# Mutating a nanobody against a bacterial DUF6922 domain-containing protein

Target, a DUF6922 domain-containing protein: MRKLPYFLEKYFWDVDFPGIDKKTYSAFIIERILEFGDKKSIRWMMNSFNLDEIKEVIIASRILSKKSANFWQIIFKIERDNILCFRKPSLQKQKMIWKY

Starting nanobody, numbered sequentially along the chain: QVQLVESVGGLVQPGDSLRLSCAASGPDDDDDIMAWFRQVPGKEREFVSHILTERWTEYADSVEGRFTISRDSAKRTVYLQMNTLAPEDTAAYYCAALDFDISDRTINGDYNSWGQGTLVTVSS

Modelled complex:
Amino acid sequence: MRKLPYFLEKYFWDVDFPGIDKKTYSAFIIERILEFGDKKSIRWMMNSFNLDEIKEVIIASRILSKKSANFWQIIFKIERDNILCFRKPSLQKQKMIWKY
Amino acid sequence: QVQLVESVGGLVQPGDSLRLSCAASGPDDDDDIMAWFRQVPGKEREFVSHILTERWTEYADSVEGRFTISRDSAKRTVYLQMNTLAPEDTAAYYCAALDFDISDRTINGDYNSWGQGTLVTVSS
């Protein structure tokens, strides 16, 4: 059985919580815990998913607040240039053009 | 309130190994991450390694492959196994602990608690 622990239910107010499966919805679960999770939920996340999965969510999320992304970037030693929500598309295009 | 006590360091020869330990006491929820830093006098303290849970480790590039961090959660103790030591590893080694401040995501990047430091000297 891959159902989530009951103490996570408060973070999944907008879905059918019993229907959430850890493996199928891993990115969604990680993103919610990164944004809203308390210490107990964060410890569960860290014991339930590998580091690469969690880092990839931080890097690629369009939903994480900049505050949360900055916090987790520091914790997981992620290069800021890799994090999508910190980069402005027009500035990134300018950098690419300038390099060439 | 978490108190951290490092093991005694030592004087070793190049190529030797040394294992440091650091025991935490006090509130259990104040050591979510445990880390090692080192400092050569006159230089900034630099990150060596940290461990979040027993499965997740990060290393500075300069020590990866040579140093291994581990922890025993029951003893609240973190270890640093240092292999293939070289003179550039000479430094004061500090244990540190961080409790997650997750309510506001306001962590400032500083660890909450620090040990007194222990000297490791690798002869040149």
């Amino acid at each position: 059985m891959r159902k989530l622990p009951y103490f996570l239910e408060k973070y999944f107010w907008d879905v059918d919580f019993p229907g959430i499966d850890k493996k199928t919805y891993s990115a969604f679960i990680i993103e919610r815990i990164l944004e809203f999770g308390d210490k107990k939920s964060i410890r569960w996340m860290m014991n339930s998913f590998n580091l690469d999965e969690i880092k990839e969510v931080i890097i690629a999320s369009r939903i994480l607040s900049k505050k949360s992304a900055n916090f987790w970037q520091i914790i997981f030693k992620i290069e800021r240039d890799n994090i999508l929500c910190f980069r402005k598309p027009s500035l990134q295009k300018q950098k690419m053009i300038w390099k060439y | 309130q978490v108190q951290l006590v490092e093991s005694v360091g030592g004087l070793v020869q190049p190529g030797d190994s040394l294992r440091l330990s650091c025991a935490a006491s006090g509130p259990d929820d104040d050591d979510d991450i445990m880390a090692w830093f080192r400092q050569v006098p006159g230089k900034e303290r630099e990150f060596v390694s940290h461990i979040l849970t027993e499965r997740w480790t990060e290393y500075a590039d300069s020590v990866e492959g040579r140093f291994t961090i581990s922890r025993d959660s029951a003893k609240r103790t973190v270890y640093l196994q240092m292999n293939t030591l070289a003179p550039e590893d000479t430094a004061a080694y500090y244990c540190a602990a961080l409790d997650f401040d997750i309510s506001d995501r306001t962590i400032n990047g500083d660890y909450n608690s620090w040990g007194q430091g222990t000297l490791v000297t690798v002869s040149s």

The structures and the effects of all mutations are inferred from computer predictions, not measured.

## CDR1 and CDR3

The first variant changes Asp32 to Tyr in the binder's CDR1, and it scores above the starting design. Neither side chain keeps a steady contact with the target, and the binder's Arg105 loses a hydrogen bond to the backbone of target Glu35. The contacts therefore do not explain the gain. This variant becomes the baseline.

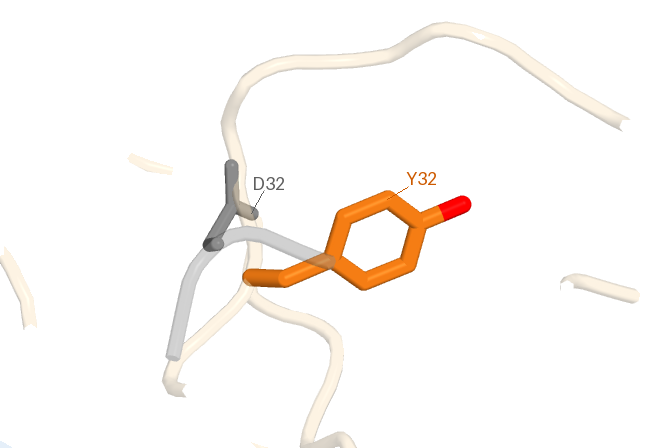
Asp32 to Tyr, with the old side chain gray and the new one orange; target residues, blue in these close-ups, are too distant to be drawn here. The close-ups each come from a single predicted structure, whose polar contacts are dashed; a bond that most other predictions lack is treated as absent in the text.

Ile102 to Glu, in CDR3, is computed to be strongly unfavorable. The isoleucine lies against target Lys39, Ile42, Phe71 and Trp72, whereas the glutamate touches only target Asp38. The pose shifts, and the salt bridge to target Lys39 passes from binder Asp31 to Asp99. A carboxylate is probably a poor match for this largely hydrophobic patch. Ile102 stays.

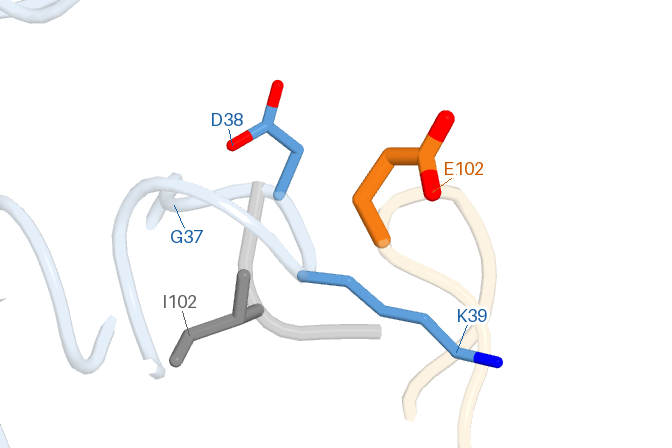
Ile102 to Glu near target Gly37, Asp38 and Lys39, with the old binder overlaid on the new pose.

Combining Ile102 to Val with Asp104 to Glu scores level with the baseline. The shorter valine retains only target Ile42 from the patch, while Glu104 keeps the backbone hydrogen bond to target Lys67. A smaller hydrophobic residue at 102 seems tolerable, at least in this pairing. The baseline is unchanged.

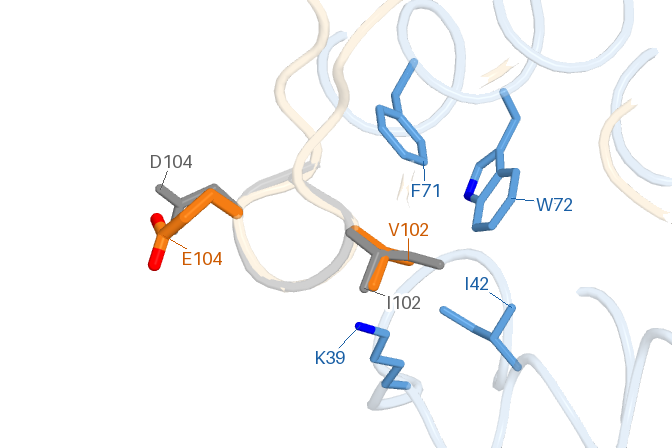
Ile102 to Val and Asp104 to Glu, with target Lys39, Ile42, Phe71 and Trp72.

The next variant carries Trp56 to Gln, Asp101 to Leu and Arg105 to Val, and it scores far below the baseline. The prediction cannot place it reliably on the target. In the baseline, Trp56 of CDR2 covers target Met46, Leu51, Ile54 and Phe76, while Asp101 only grazes target Phe71. Arg105 hydrogen-bonds to the backbone of target Ile33, Leu34 and Gly37 and rests on Phe71 and Trp72. Losing two anchors at once is a plausible cause, though the effects cannot be separated. The variant is dropped.

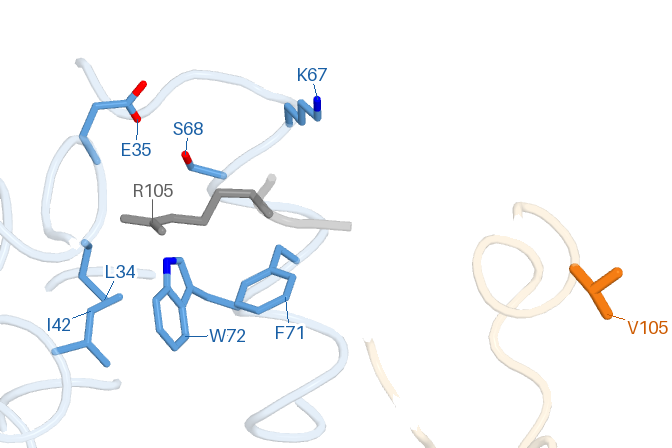
Arg105 to Val, overlaid on the earlier pose among target Leu34, Glu35, Phe71 and Trp72.

## CDR2 and the target's helices

Leu52 to Phe together with Arg55 to Leu is computed to be favorable. Leu52 only brushes target Met46 and Ile75, but the larger phenylalanine packs against both and reaches Trp72. At binder position 55, hydrogen bonds to the backbone of target Met46 and Asn47 give way to packing against Arg43. Fuller coverage of a hydrophobic surface may help, as may removing a positive charge near the target's arginine. Both mutations enter the baseline.

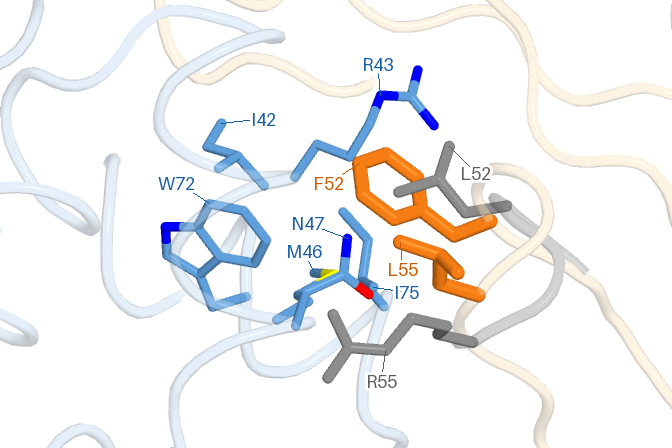
Leu52 to Phe and Arg55 to Leu beside target Arg43, Met46, Trp72 and Ile75, with the old binder overlaid on the new pose.

With Leu55 to Phe and Arg105 to Lys, the design scores below the baseline. Phe55 makes only glancing contact with target Arg43 and Asn47. Lys105 lies on target Phe71 and Trp72 but forms none of the arginine's backbone hydrogen bonds, perhaps because a single amine cannot span carbonyls as a broad guanidinium group can. Either mutation could be responsible, and neither is kept.

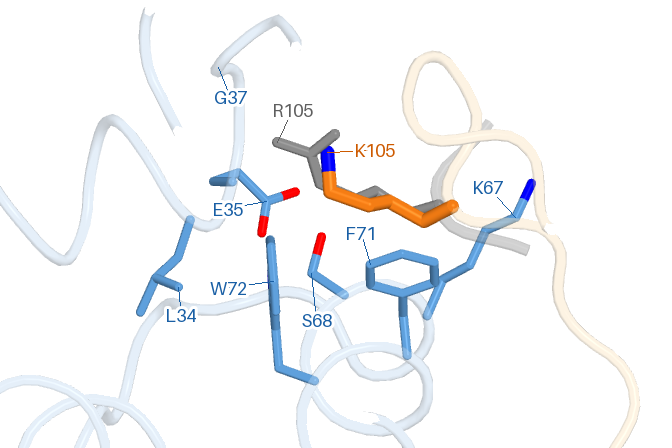
Arg105 to Lys, with target Leu34, Gly37, Phe71 and Trp72.

A variant with His50 to Asp, Glu58 to Gln and Ile102 to Tyr also scores below the baseline. Asp50 forms a salt bridge with target Lys77 but gives up the histidine's packing and backbone hydrogen bond at target Ile75. Gln58 now bonds to that backbone, while losing the glutamate's salt bridge to target Lys55. Tyr102 keeps target Lys39 and Ile42 but misses Phe71. The new polar contacts apparently fail to offset the losses, and the baseline stands.

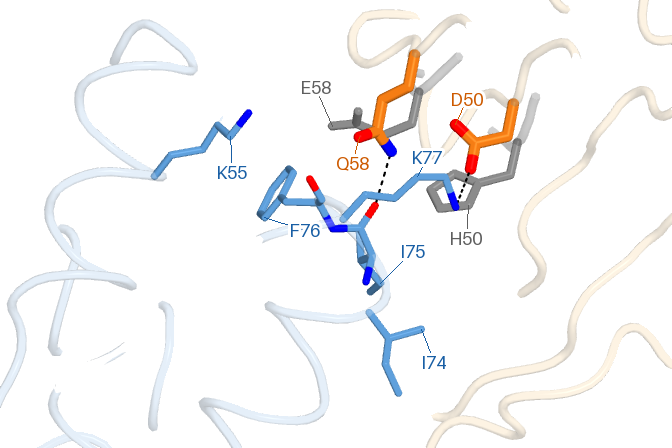
His50 to Asp and Glu58 to Gln, with target Lys55, Ile75, Phe76 and Lys77.

Leu55 to Tyr paired with Trp56 to Phe is computed to be roughly neutral. Tyr55 only skims target Arg43 and Asn47. Phe56 keeps target Leu51 and Phe76 and exchanges Lys55 for Met46, so a single ring can evidently occupy this site. A gain at one position could be masking a loss at the other. Neither is carried forward.

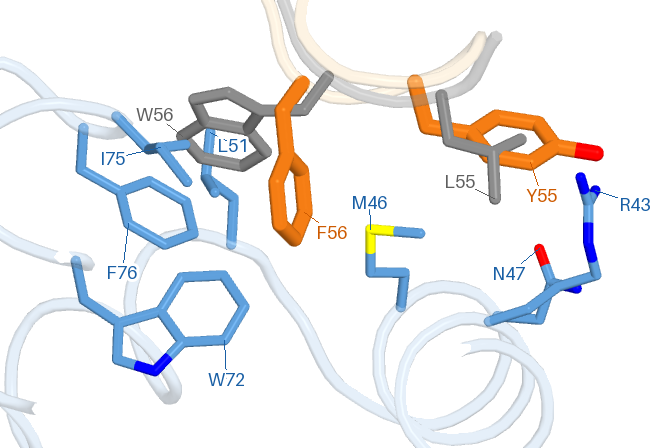
Leu55 to Tyr and Trp56 to Phe, with target Arg43, Met46, Leu51 and Phe76.

## CDR3 near target Ile42 and Phe71

Ile102 to Arg scores far below the baseline. The isoleucine's packing on target Lys39, Ile42 and Phe71 disappears, and the arginine finds no lasting partner. Nearby, binder Arg105 loses its hydrogen bond to target Ile33 and its contact with Ser68. Since glutamate also fares badly here, the site appears to prefer a hydrophobic side chain to either charge. Ile102 is retained.

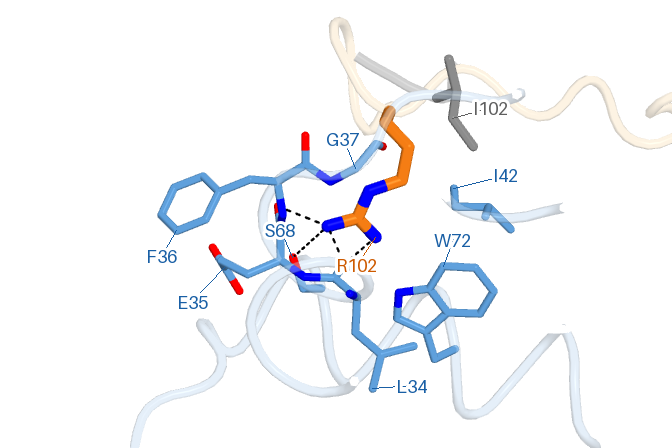
Ile102 to Arg, with target Leu34, Gly37, Ile42 and Trp72.

For Arg105 to Phe, the computed effect is strongly unfavorable. The ring packs on target Phe71 and Ile74, and there is a backbone hydrogen bond with target Asn70, but the bonds to Ile33, Leu34 and Gly37 are gone. Backbone carbonyls at the end of a helix need donors, which a phenyl ring lacks. This single mutation suggests that packing cannot replace those bonds, and the baseline keeps Arg105.

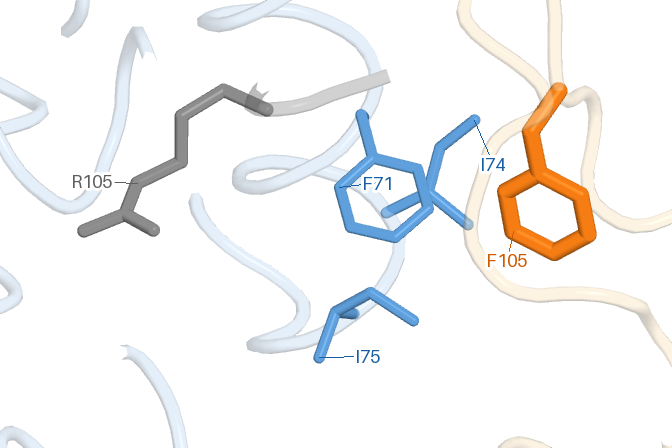
Arg105 to Phe near target Phe71, Ile74 and Ile75, with the old binder overlaid on the new pose.

## Position 56 and the edges of the interface

Trp56 to Tyr scores above the baseline. Tyrosine keeps target Leu51 and Phe76, leaves Lys55, and adds Met46 and Ile75. The rest of CDR2 adjusts: binder Thr53 packs on target Lys39 and binder Glu54 forms a salt bridge with it, while binder Glu58 loses its bridge to target Lys55. The smaller ring may let the loop settle more closely against the helices. Tyr56 joins the baseline.

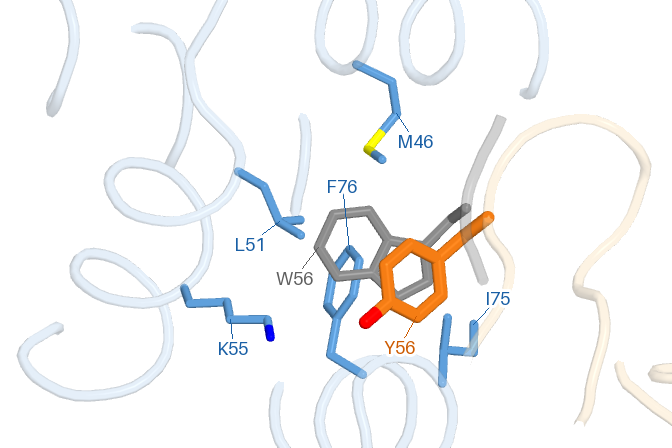
Trp56 to Tyr, with target Met46, Leu51, Lys55, Ile75 and Phe76.

Asp28 to Thr, Leu98 to Arg and Asp104 to Thr are together computed to be favorable. Binder position 28 has no steady target contact before or after, and position 98 only grazes target Ile74 in both forms. Thr104 loses the backbone hydrogen bond to target Lys67 and remains in light contact. These contacts offer no explanation, and no single mutation can be credited. All three pass into the baseline.

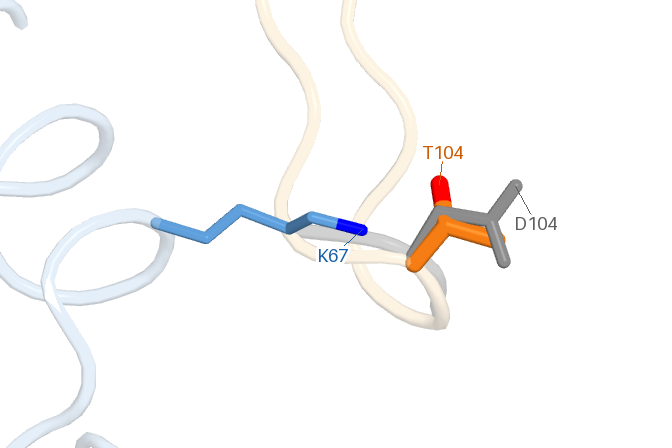
Asp104 to Thr beside target Lys67.

Changing Ile33 to Thr and Glu58 to Gly gives a variant that scores far below the baseline. No dependable bound arrangement is predicted. In the baseline, binder Ile33 lightly touches target Ile75, and binder Glu58 rests against target Lys77. Such modest contacts hardly account for so large a drop; one or both residues may help hold the binder's loops in shape. The variant is set aside.

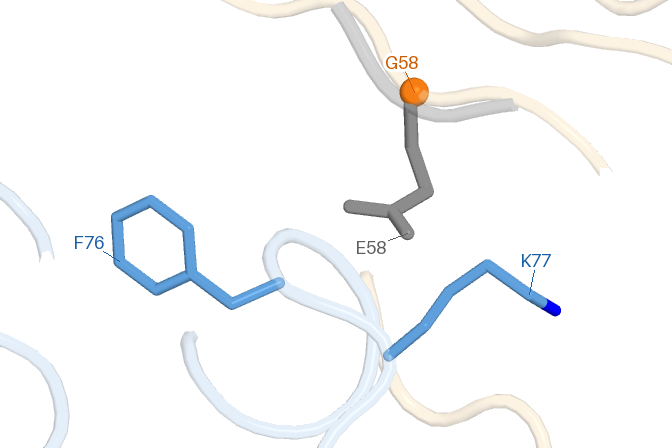
Glu58 to Gly, overlaid on the earlier pose beside target Phe76 and Lys77.

Ile107 to Thr, in CDR3, is computed to be unfavorable. Isoleucine packs against target Phe71 and Ile74, which the smaller, more polar threonine hardly reaches. The likely cost is lost hydrophobic contact along this helix, and Ile107 remains.

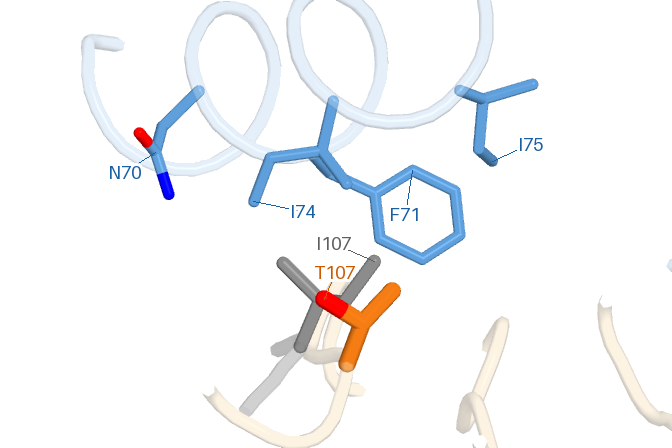
Ile107 to Thr, with target Asn70, Phe71, Ile74 and Ile75.

## CDR2 and polar residues in the neighboring loops

Leu55 to Arg restores the starting residue and scores below the baseline. Arginine trades packing on target Arg43 for a hydrogen bond to the backbone of target Met46. Binder Thr53 and Glu54 both lose target Lys39, although contacts with target Lys55 and Lys67 return elsewhere. A positive charge may sit poorly near the target's Lys39 and Arg43. The comparison isolates a preference for leucine over arginine in this background, and Leu55 stays.

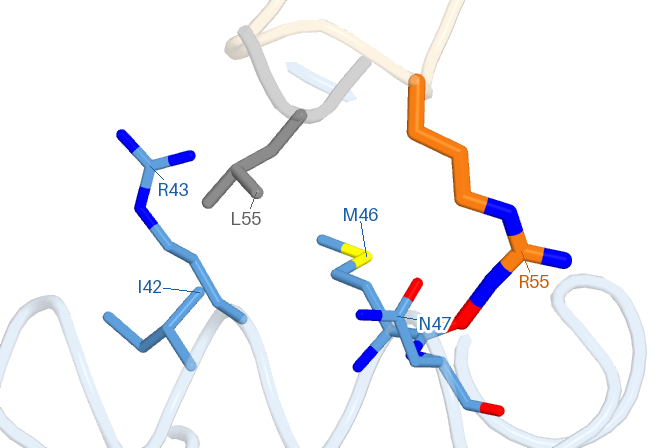
Leu55 to Arg, with target Ile42, Arg43, Met46 and Asn47.

Another reversion, Tyr56 to Trp, is computed to be unfavorable. Tryptophan still covers target Met46, Leu51 and Phe76 but misses Ile75, while binder Leu55 and Glu58 pick up some packing. Tyrosine is thus preferred in both directions of this exchange, possibly because only it reaches Ile75. It stays in the baseline.

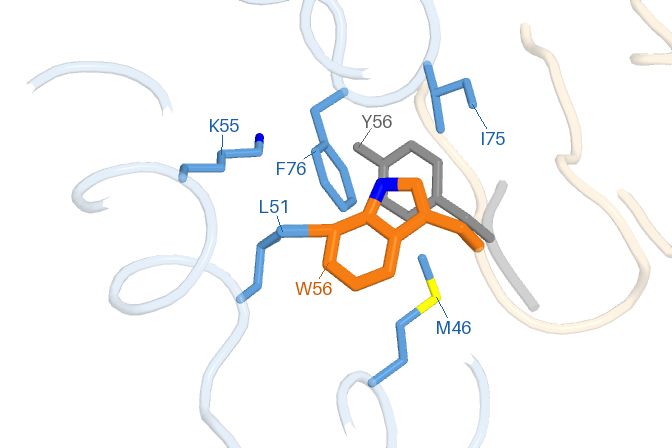
Tyr56 to Trp, with target Met46, Leu51, Ile75 and Phe76.

Asp31 to Asn, Asp101 to Asn and Thr106 to Asn together score far below the baseline. Beforehand, Asp31 has no steady contact, Asp101 brushes target Phe71, and Thr106 brushes target Lys67 and Phe71. The variant adopts a different pose, with Asn31 on target Leu51 and the other two asparagines lightly touching target Asn47, Asn50 and Leu51. Altered charge or loop shape might underlie the move, but the contacts do not settle it. The baseline is unchanged.

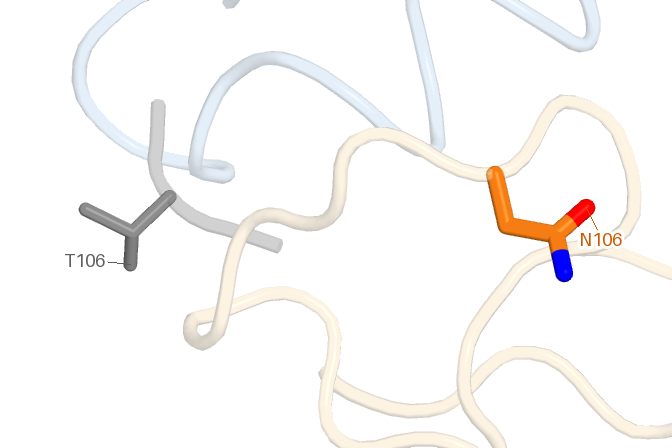
Thr106 to Asn, with the old binder overlaid on the new pose and no target residue near enough to be drawn.

## The resulting design and what the target favors

The best design carries Asp28 to Thr, Asp32 to Tyr, Leu52 to Phe, Arg55 to Leu, Trp56 to Tyr, Leu98 to Arg and Asp104 to Thr. It scores far above the start, and its interface is predicted with confidence.

Final nanobody: QVQLVESVGGLVQPGDSLRLSCAASGPTDDDYIMAWFRQVPGKEREFVSHIFTELYTEYADSVEGRFTISRDSAKRTVYLQMNTLAPEDTAAYYCAARDFDISTRTINGDYNSWGQGTLVTVSS

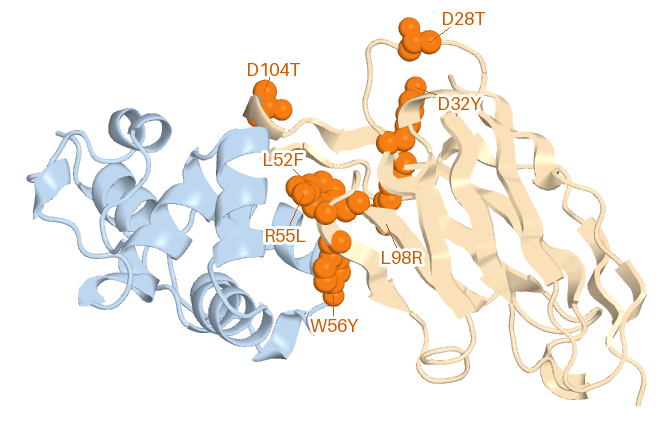
The final complex, with the target pale blue, the binder pale orange and the side chains that differ from the start as orange spheres.

The predictions favor aromatic CDR2 residues over the target's hydrophobic helical surface: Tyr56, in preference to Trp, against target Met46, Leu51, Ile75 and Phe76, and Phe52, though never tested alone, against target Phe71, Trp72 and Ile75. Beside target Arg43, binder position 55 does better with Leu than Arg. In the modelled complex, binder Glu54 pairs with target Lys39 and Arg43, and binder His50 and Glu58 lie against target Lys77.

In CDR3, the predictions favor Arg105 as a hydrogen-bond donor to the backbone of target Ile33, Leu34 and Gly37, flanked by hydrophobic residues: Ile102 against target Ile42, and Ile107 against target Phe71 and Ile74. They argue against either charge at 102, replacing Arg105, or a small polar residue at 107. Lightly contacting positions also call for care, since the paired mutations at 33 and 58, and the three asparagines at 31, 101 and 106, each upset the predicted pose.